The target was a globin from Rhizobium.

Target sequence: MTPAQVERVQDSYSFIFAVGTPFILSFYDKLFEIDPTLRPLFRTDLAAQSEKLLMALTYVVKNLHDANRFLPIAEVIAKRHLTYGVKREDYFKVGQALIQSLDETLDRHFTPETHQAWLAAYTLLAGIMCDAAYGANDHDNQPAP

Starting antibody Fv, with its heavy chain (HC) and light chain (LC) each numbered sequentially: VH: QVQLQESGPGLVKPSETLSLTCTVSGFDISKSGIHWVRQAPGKGLEWLGVIFANGIDKYNTPFTSRLTISVDTSKNQFSLKLSSVTAADTAVYYCAREGIGGLDHWGQGTLVTVSS VL: EIVLTQSPDFQSVTPKEKVTITCRASQSIYDALHWYQQKPDQSPKLLIKHASTLMSGIPSRFSGSGSGTDFTLTINSLEAEDAATYYCQQASKHPLTFGQGTKLEIK

The two are predicted to dock like this:
Amino acid sequence: MTPAQVERVQDSYSFIFAVGTPFILSFYDKLFEIDPTLRPLFRTDLAAQSEKLLMALTYVVKNLHDANRFLPIAEVIAKRHLTYGVKREDYFKVGQALIQSLDETLDRHFTPETHQAWLAAYTLLAGIMCDAAYGANDHDNQPAP
Amino acid sequence: QVQLQESGPGLVKPSETLSLTCTVSGFDISKSGIHWVRQAPGKGLEWLGVIFANGIDKYNTPFTSRLTISVDTSKNQFSLKLSSVTAADTAVYYCAREGIGGLDHWGQGTLVTVSS
Amino acid sequence: EIVLTQSPDFQSVTPKEKVTITCRASQSIYDALHWYQQKPDQSPKLLIKHASTLMSGIPSRFSGSGSGTDFTLTINSLEAEDAATYYCQQASKHPLTFGQGTKLEIK
């Protein structure tokens, strides 16, 4: 990611954080529309959980310039989702849902440059999370030791 | 300590513009939305809209053509303008802060009467 | 628009009784439902967030439950100070919406 891309994600994220729970629930609605089979894997108290998710996302976004700072949180998130039964290929669907929810939430502020910056950030995060959950072997869904 | 205070004229003539100000303190306005809610006498709560410190606004559907919500972050002030008012716009107007879930702090409210 | 329908609109109750107020959403809102209390001539006060999380300083006789479309506010042993109008509010999607209100009076 470029420094300009990091700045764009961080600036637009301040709006996302302020919106709060509606953004998180929009994300899950998009995810379950893309793949309804994921719905049983997630808790029913998603609004109550959104506070924790927003804090974790805030920490990752604040530290996009330094993977060593956000890597421990990414590993916790990845291993938790593994216990829910989330697979490596589901991360593509998560990325689609994220982009759609950002587009809906930011509306006219979701410029092509902001879109590309978030895509770059998600690609970086998803790669780290997949490595933490499934190891360096991208050909299977086996848990990392 | 979180505080919100509505201010504005108590009486507005029909067809004119209602203007209100919400002055806030005790929290980081960059982290919260400020909502406007009104209540006609003897009636329920009606959500009007929200604005965030970055200027993003969302309005309740009936108000999209008449309502403008704005922010002046240098003054910790949020403003509401409702154009073309009628007697149906007579209400107590509240500003409220959204915390991490729910409108957890409300101003005292200010009554606005629309009358000739 | 997500419509919230409360029941009942009005209830006259005796102190110490259990009171149940329901709120039904026109579509699933997960657990994104808040409850407010409004006493005469006062601003609304947030009682419960996210269907069941009691706000700090709210008496334990208040509780909330539900998810999806059906939600309940319960007052387990009504006290005279609980005479008020109660509103549910959905926080799933903008525009935010309130139920029509439930007025409780003490008999």
């Amino acid at each position: 990611m470029t420094p300009a891309q990091v700045e764009r994600v961080q600036d637009s994220y301040s709006f996302i954080f302020a919106v709060g729970t509606p953004f998180i629930l929009s994300f899950y609605d998009k995810l379950f529309e893309i793949d309804p089979t994921l719905r049983p894997l997630f808790r029913t108290d998603l609004a109550a959980q959104s506070e924790k998710l927003l804090m974790a996302l805030t920490y990752v976004v604040k530290n996009l310039h330094d993977a060593n700072r956000f890597l421990p949180i990414a590993e916790v998130i990845a291993k938790r989702h593994l216990t829910y039964g989330v697979k490596r290929e589901d991360y593509f669907k998560v990325g689609q849902a994220l982009i759609q929810s950002l587009d809906e939430t930011l509306d006219r502020h979701f410029t092509p440059e902001t879109h590309q910056a978030w895509l770059a950030a998600y690609t970086l995060l998803a790669g780290i999370m997949c490595d933490a959950a499934y190891g360096a072997n991208d050909h299977d869904n086996q848990p990392a030791p | 300590q979180v505080q919100l205070q509505e201010s504005g004229p108590g009486l507005v003539k029909p067809s004119e513009t209602l203007s209100l100000t919400c002055t806030v303190s005790g929290f980081d306005i960059s982290k919260s939305g400020i909502h406007w809610v009104r209540q006609a006498p003897g009636k329920g709560l009606e959500w009007l809209g929200v604005i965030f410190a970055n200027g993003i606004d969302k309005y309740n559907t009936p108000f999209t053509s008449r309502l403008t919500i704005s922010v002046d972050t240098s003054k910790n002030q949020f403003s509401l303008k409702l154009s073309s008012v009628t007697a149906a716009d007579t209400a107590v107007y509240y500003c409220a802060r959204e915390g991490i879930g729910g409108l957890d702090h409300w101003g005292q409210g200010t009554l606005v009467t629309v009358s000739s | 628009e997500i419509v919230l329908t409360q029941s009942p609109d009005f209830q006259s109750v005796t102190p110490k009784e259990k009171v149940t107020i329901t709120c039904r959403a026109s579509q699933s809102i997960y657990d994104a439902l808040h409850w407010y209390q409004q006493k005469p001539d006062q601003s609304p006060k947030l009682l419960i967030k996210h269907a069941s999380t009691l706000m700090s300083g709210i008496p334990s006789r208040f509780s909330g439950s539900g998810s999806g479309t059906d939600f309940t506010l319960t007052i387990n042993s009504l006290e005279a100070e609980d005479a008020a109008t109660y509103y549910c509010q959905q926080a799933s999607k903008h525009p935010l919406t309130f139920g029509q209100g439930t007025k409780l009076e003490i008999k």

All structures and effects on binding described here were computed, and none was tested in an experiment.

The first mutant carried LC A91S, and its predicted affinity went down relative to the starting design, which served as the initial reference. LC A91, in CDR-L3, had only grazed T21 and P22 of the globin. The serine mutant could not be placed on the target with confidence, so its contacts were unknown. One possible explanation was that it put a hydroxyl group where there was no good hydrogen-bonding partner.

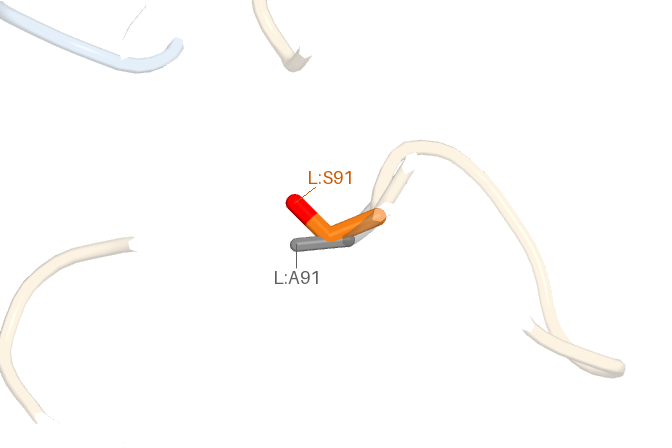
LC A91S, with no target residue near enough to draw, in the close-up colors of gray for the old side chain, orange for the new and blue for any target residues. These views use one predicted model apiece and draw its polar contacts as dashes; the text goes by what most predictions agree on, which may be fewer bonds.

With LC I29L, in CDR-L1, the binder was expected to bind much less tightly than the reference. The isoleucine had made only glancing contact with target L25, and the mutant gave no reliable model of the complex. So small a contact did not explain so large a loss. Moving the branch point of the side chain may have disturbed the loop that held LC Y30 and D31 against the globin.

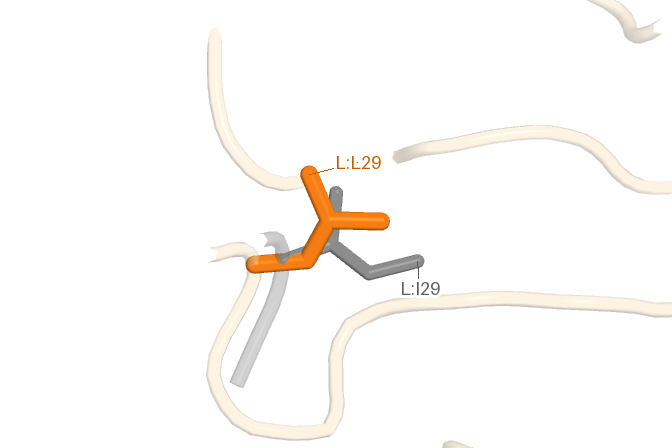
LC I29L, with no target residue close enough to be shown.

Modeling of LC S92I, in CDR-L3, pointed to impaired binding. The serine had lightly brushed target P22 and L25, whereas with isoleucine the binding geometry became uncertain. A nearby leucine was apparently not enough to make this a good home for a stiff, beta-branched hydrophobic side chain. The starting design remained the reference.

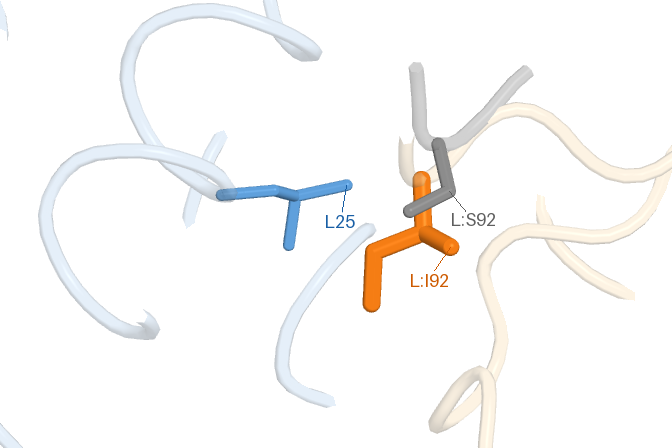
LC S92I beside target L25.

For binding to the target, LC S92K was predicted to be highly beneficial. Where serine had hardly reached the globin, lysine packed against target L25 and formed a salt bridge with target D29. Those two residues lay one helical turn apart, an arrangement that probably suited both parts of a lysine: a flexible hydrocarbon stem for the leucine and a positive tip for the aspartate. Isoleucine had offered neither that reach nor that charge. This mutant became the reference.

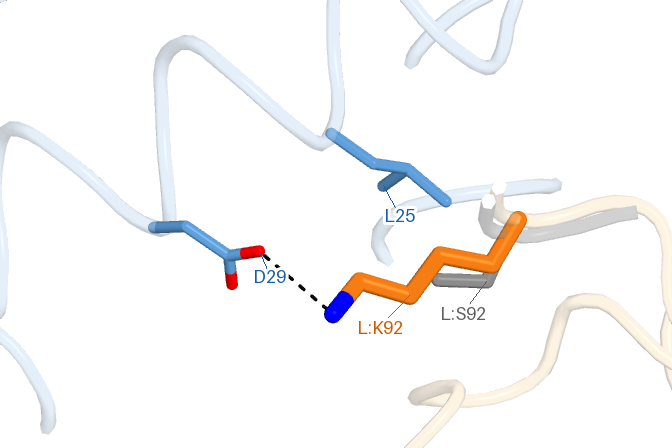
LC S92K with target L25 and D29.

Predicted affinity for the LC A32W mutant fell sharply. The alanine, in CDR-L1, had sat just within reach of target L25 and A47, and no trustworthy complex emerged with tryptophan in its place. The likeliest reading was that the large indole ring did not fit so close to the globin's helices, where it could have pushed neighboring binder residues away from their partners.

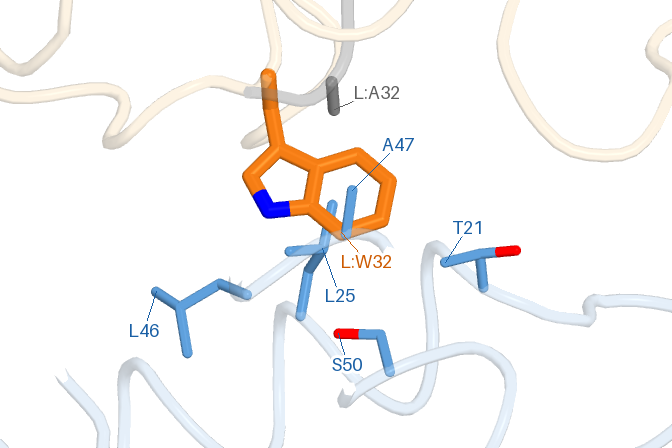
LC A32W among target T21, L25, L46, A47 and S50.

With LC D31M, also in CDR-L1, the binder was expected to bind far less tightly. The aspartate had packed against target D45 and A47 and hydrogen-bonded to the backbone of target L46, A47 and A48, at the start of a helix. The first turn of a helix has unpaired backbone NH groups and a partial positive charge, which makes it a natural site for a carboxylate. The mutant's contacts could not be modeled reliably, but methionine presumably had no way to replace this cap.

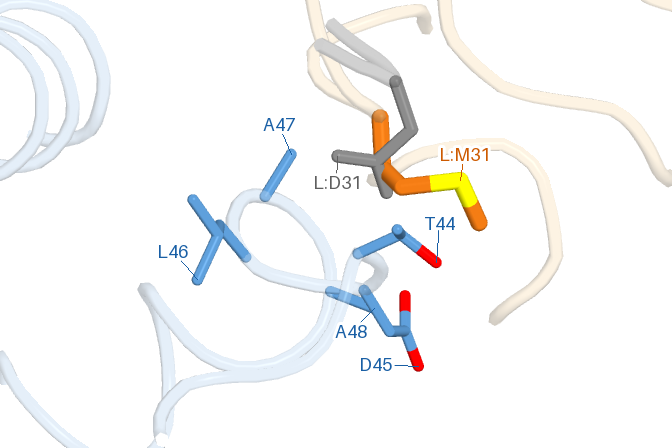
LC D31M next to target T44, D45, L46, A47 and A48.

The prediction for HC D104E, in CDR-H3, was essentially unaltered binding. Neither aspartate nor glutamate kept up any contact with the globin. Adding one methylene while preserving the charge seemed to matter little away from the interface, and the reference still carried only LC S92K.

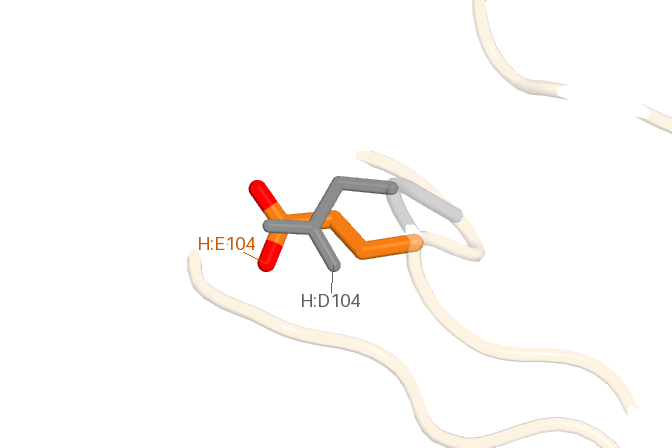
HC D104E, with no target residue within drawing distance.

HC I100M, elsewhere in CDR-H3, was computed to be beneficial for binding. Isoleucine had rested against target E51 alone, while methionine reached F17 and L54 as well. Its longer, unbranched side chain seemed better able to span the two helices carrying those residues. The model also gained packing of HC F52 against target F15 and recovered a contact seen in the starting design, between HC I56 and target H109. The mutation joined LC S92K in the reference.

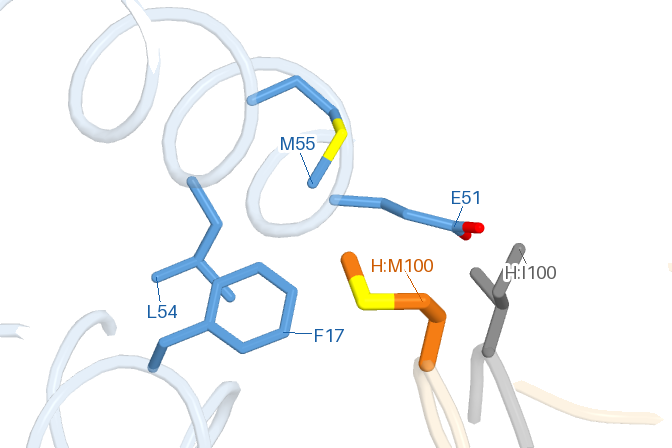
HC I100M with target F17, E51, L54 and M55.

Predicted affinity for the HC F52V mutant went up. In CDR-H2, the phenylalanine had covered target F15, A18 and V19, and valine kept only F15. Its neighbors changed too, however. HC V50 now packed against F15, and HC N54 traded its own contact with that ring for hydrogen bonds to target S14 and the backbone of target D11. HC K31, in CDR-H1, lost its contact with target F17. The smaller side chain may have let CDR-H2 settle into a position worth more than the packing it gave up. HC F52V was carried forward in the new reference.

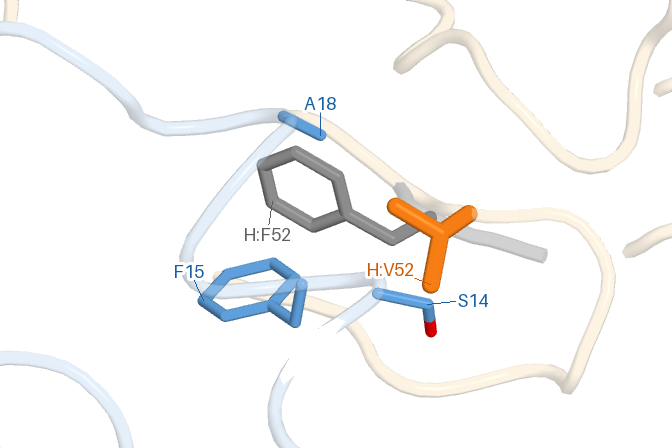
HC F52V near target S14, F15 and A18, with the previous binder overlaid on the new pose.

With LC A32V, the binder was expected to bind about as tightly as the reference. Alanine had skimmed target T21, L25 and A47, and valine made similarly faint contact with P22 and L25. Elsewhere, LC K93 gained a salt bridge to target E104, and LC H94 gained packing against target F15. In exchange, HC M100 lost its contact with target E51, while LC D31 lost its packing against target D45 and its hydrogen bond to the backbone of target L46. These shifts appeared to cancel, and alanine was kept. The position seemed to have room for a little extra bulk, though not for tryptophan.

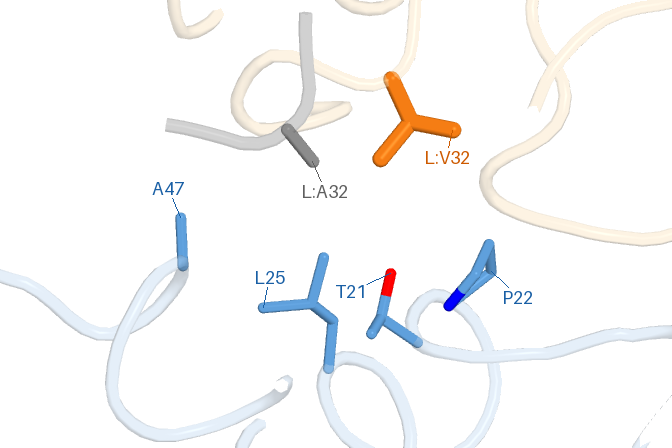
LC A32V among target T21, P22, L25 and A47.

Modeling of HC M100H indicated little change in binding. In the current reference, methionine lay against target F17, E51 and M55, whereas histidine retained only F17. That suggested that reaching F17, which the original isoleucine had not done, mattered more than the other contacts. Methionine stayed in the reference.

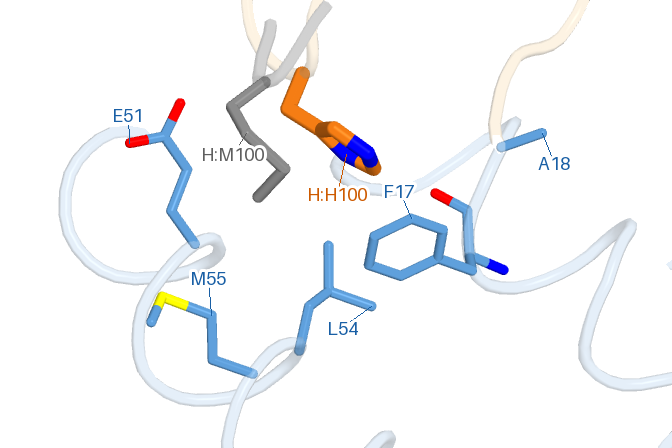
HC M100H with target F17, A18, E51, L54 and M55.

For predicted binding, HC M100F was inconsequential. Phenylalanine preserved methionine's contacts with target F17, E51 and M55 and added L54, but the broader packing brought no clear benefit, and the mutation was not kept. Methionine, histidine and phenylalanine differ considerably in shape and polarity, so their shared contact with F17 remained a plausible reason for their similar results.

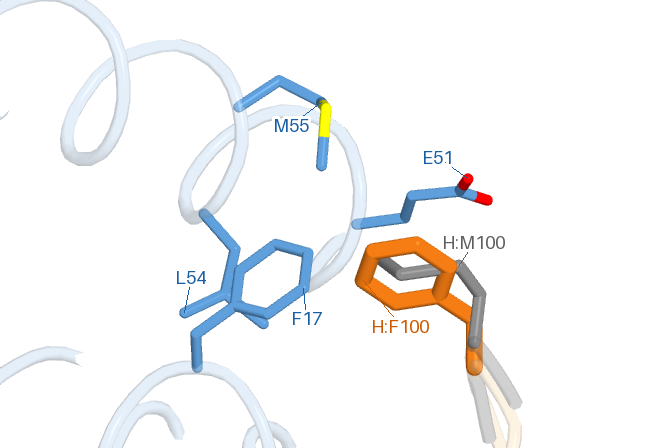
HC M100F with target F17, E51, L54 and M55.

Predicted affinity for the LC A91I mutant stayed about the same. Isoleucine packed against target T21, replacing alanine's marginal contacts with T21 and P22. Taken together with the serine mutant, this suggested that nonpolar character mattered more here than size. The reference was unchanged.

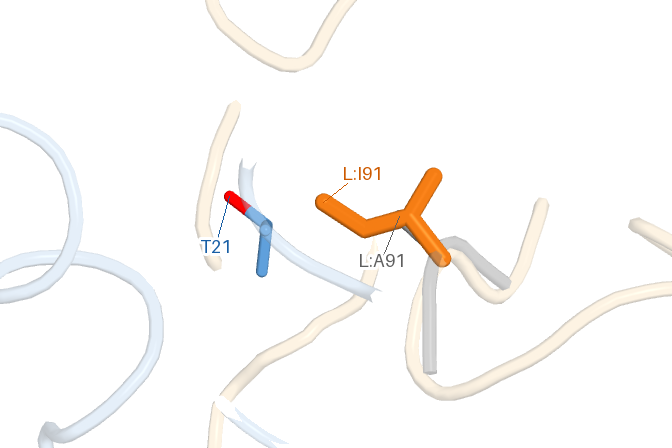
LC A91I beside target T21.

With LC K93R, in CDR-L3, the binder was expected to bind roughly as tightly as before. Lysine and arginine alike made only slight contact with target P22 and E104. Exchanging one long, positive side chain for another produced no salt bridge to the nearby glutamate, and lysine was retained.

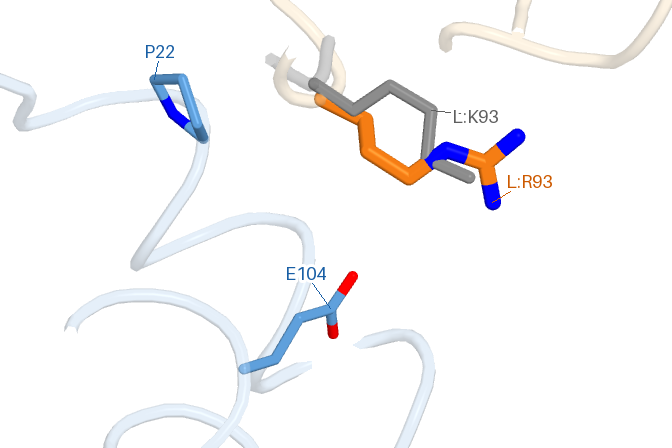
LC K93R near target P22 and E104.

The best design overall combined LC S92K, HC I100M and HC F52V. It was predicted to bind far better than the starting design, and its interface was modeled with confidence.

Final sequence: VH: QVQLQESGPGLVKPSETLSLTCTVSGFDISKSGIHWVRQAPGKGLEWLGVIVANGIDKYNTPFTSRLTISVDTSKNQFSLKLSSVTAADTAVYYCAREGMGGLDHWGQGTLVTVSS VL: EIVLTQSPDFQSVTPKEKVTITCRASQSIYDALHWYQQKPDQSPKLLIKHASTLMSGIPSRFSGSGSGTDFTLTINSLEAEDAATYYCQQAKKHPLTFGQGTKLEIK

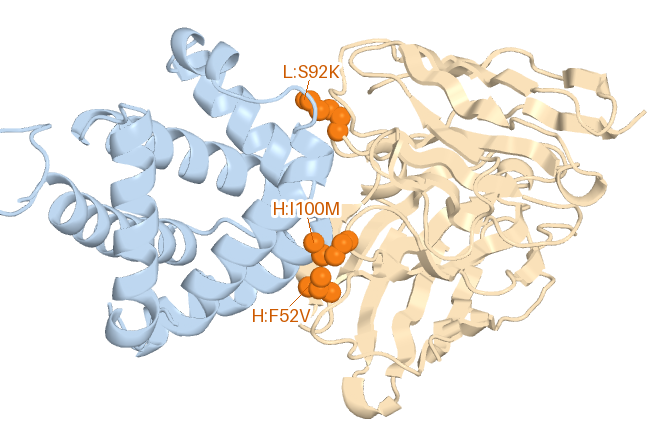
The whole final complex, with the globin in pale blue, the binder in pale orange and the side chains from LC S92K, HC I100M and HC F52V as orange spheres.

On the light chain, the predictions favored charges placed where the globin had a partner for them. LC 92 did best as a lysine, lying along target L25 and pairing with D29, the same residues that LC Y30 engaged. LC 31 called for the aspartate that capped the helix beginning at target L46. Other contacts supported these in the final model, though they were not probed by mutation: LC K49 paired with target E51, LC H50 met target T21, A47 and A48, and LC H94 lay against target V19 and P22.

On the heavy chain, the predictions favored a side chain at HC 100 long enough to reach target F17, with methionine, histidine and phenylalanine serving about equally. At HC 52 they preferred compact valine to phenylalanine, with HC V50, V52, I56 and K58 gathered around target F15. Polar contacts bordered that cluster, from HC N54 to target D11 and S14, from HC D57 to target R108 and H109, and from HC K58 to the backbone of target E104 and T105.

The changes to avoid, according to the predictions, lay in CDR-L1 and CDR-L3: leucine in place of LC I29, methionine in place of the capping LC D31, a side chain as large as tryptophan at LC 32, serine at LC 91 and isoleucine at LC 92. Extra bulk or packing alone did not reliably help. The models favored side chains whose length and charge matched a specific partner on the globin and left room for their neighbors.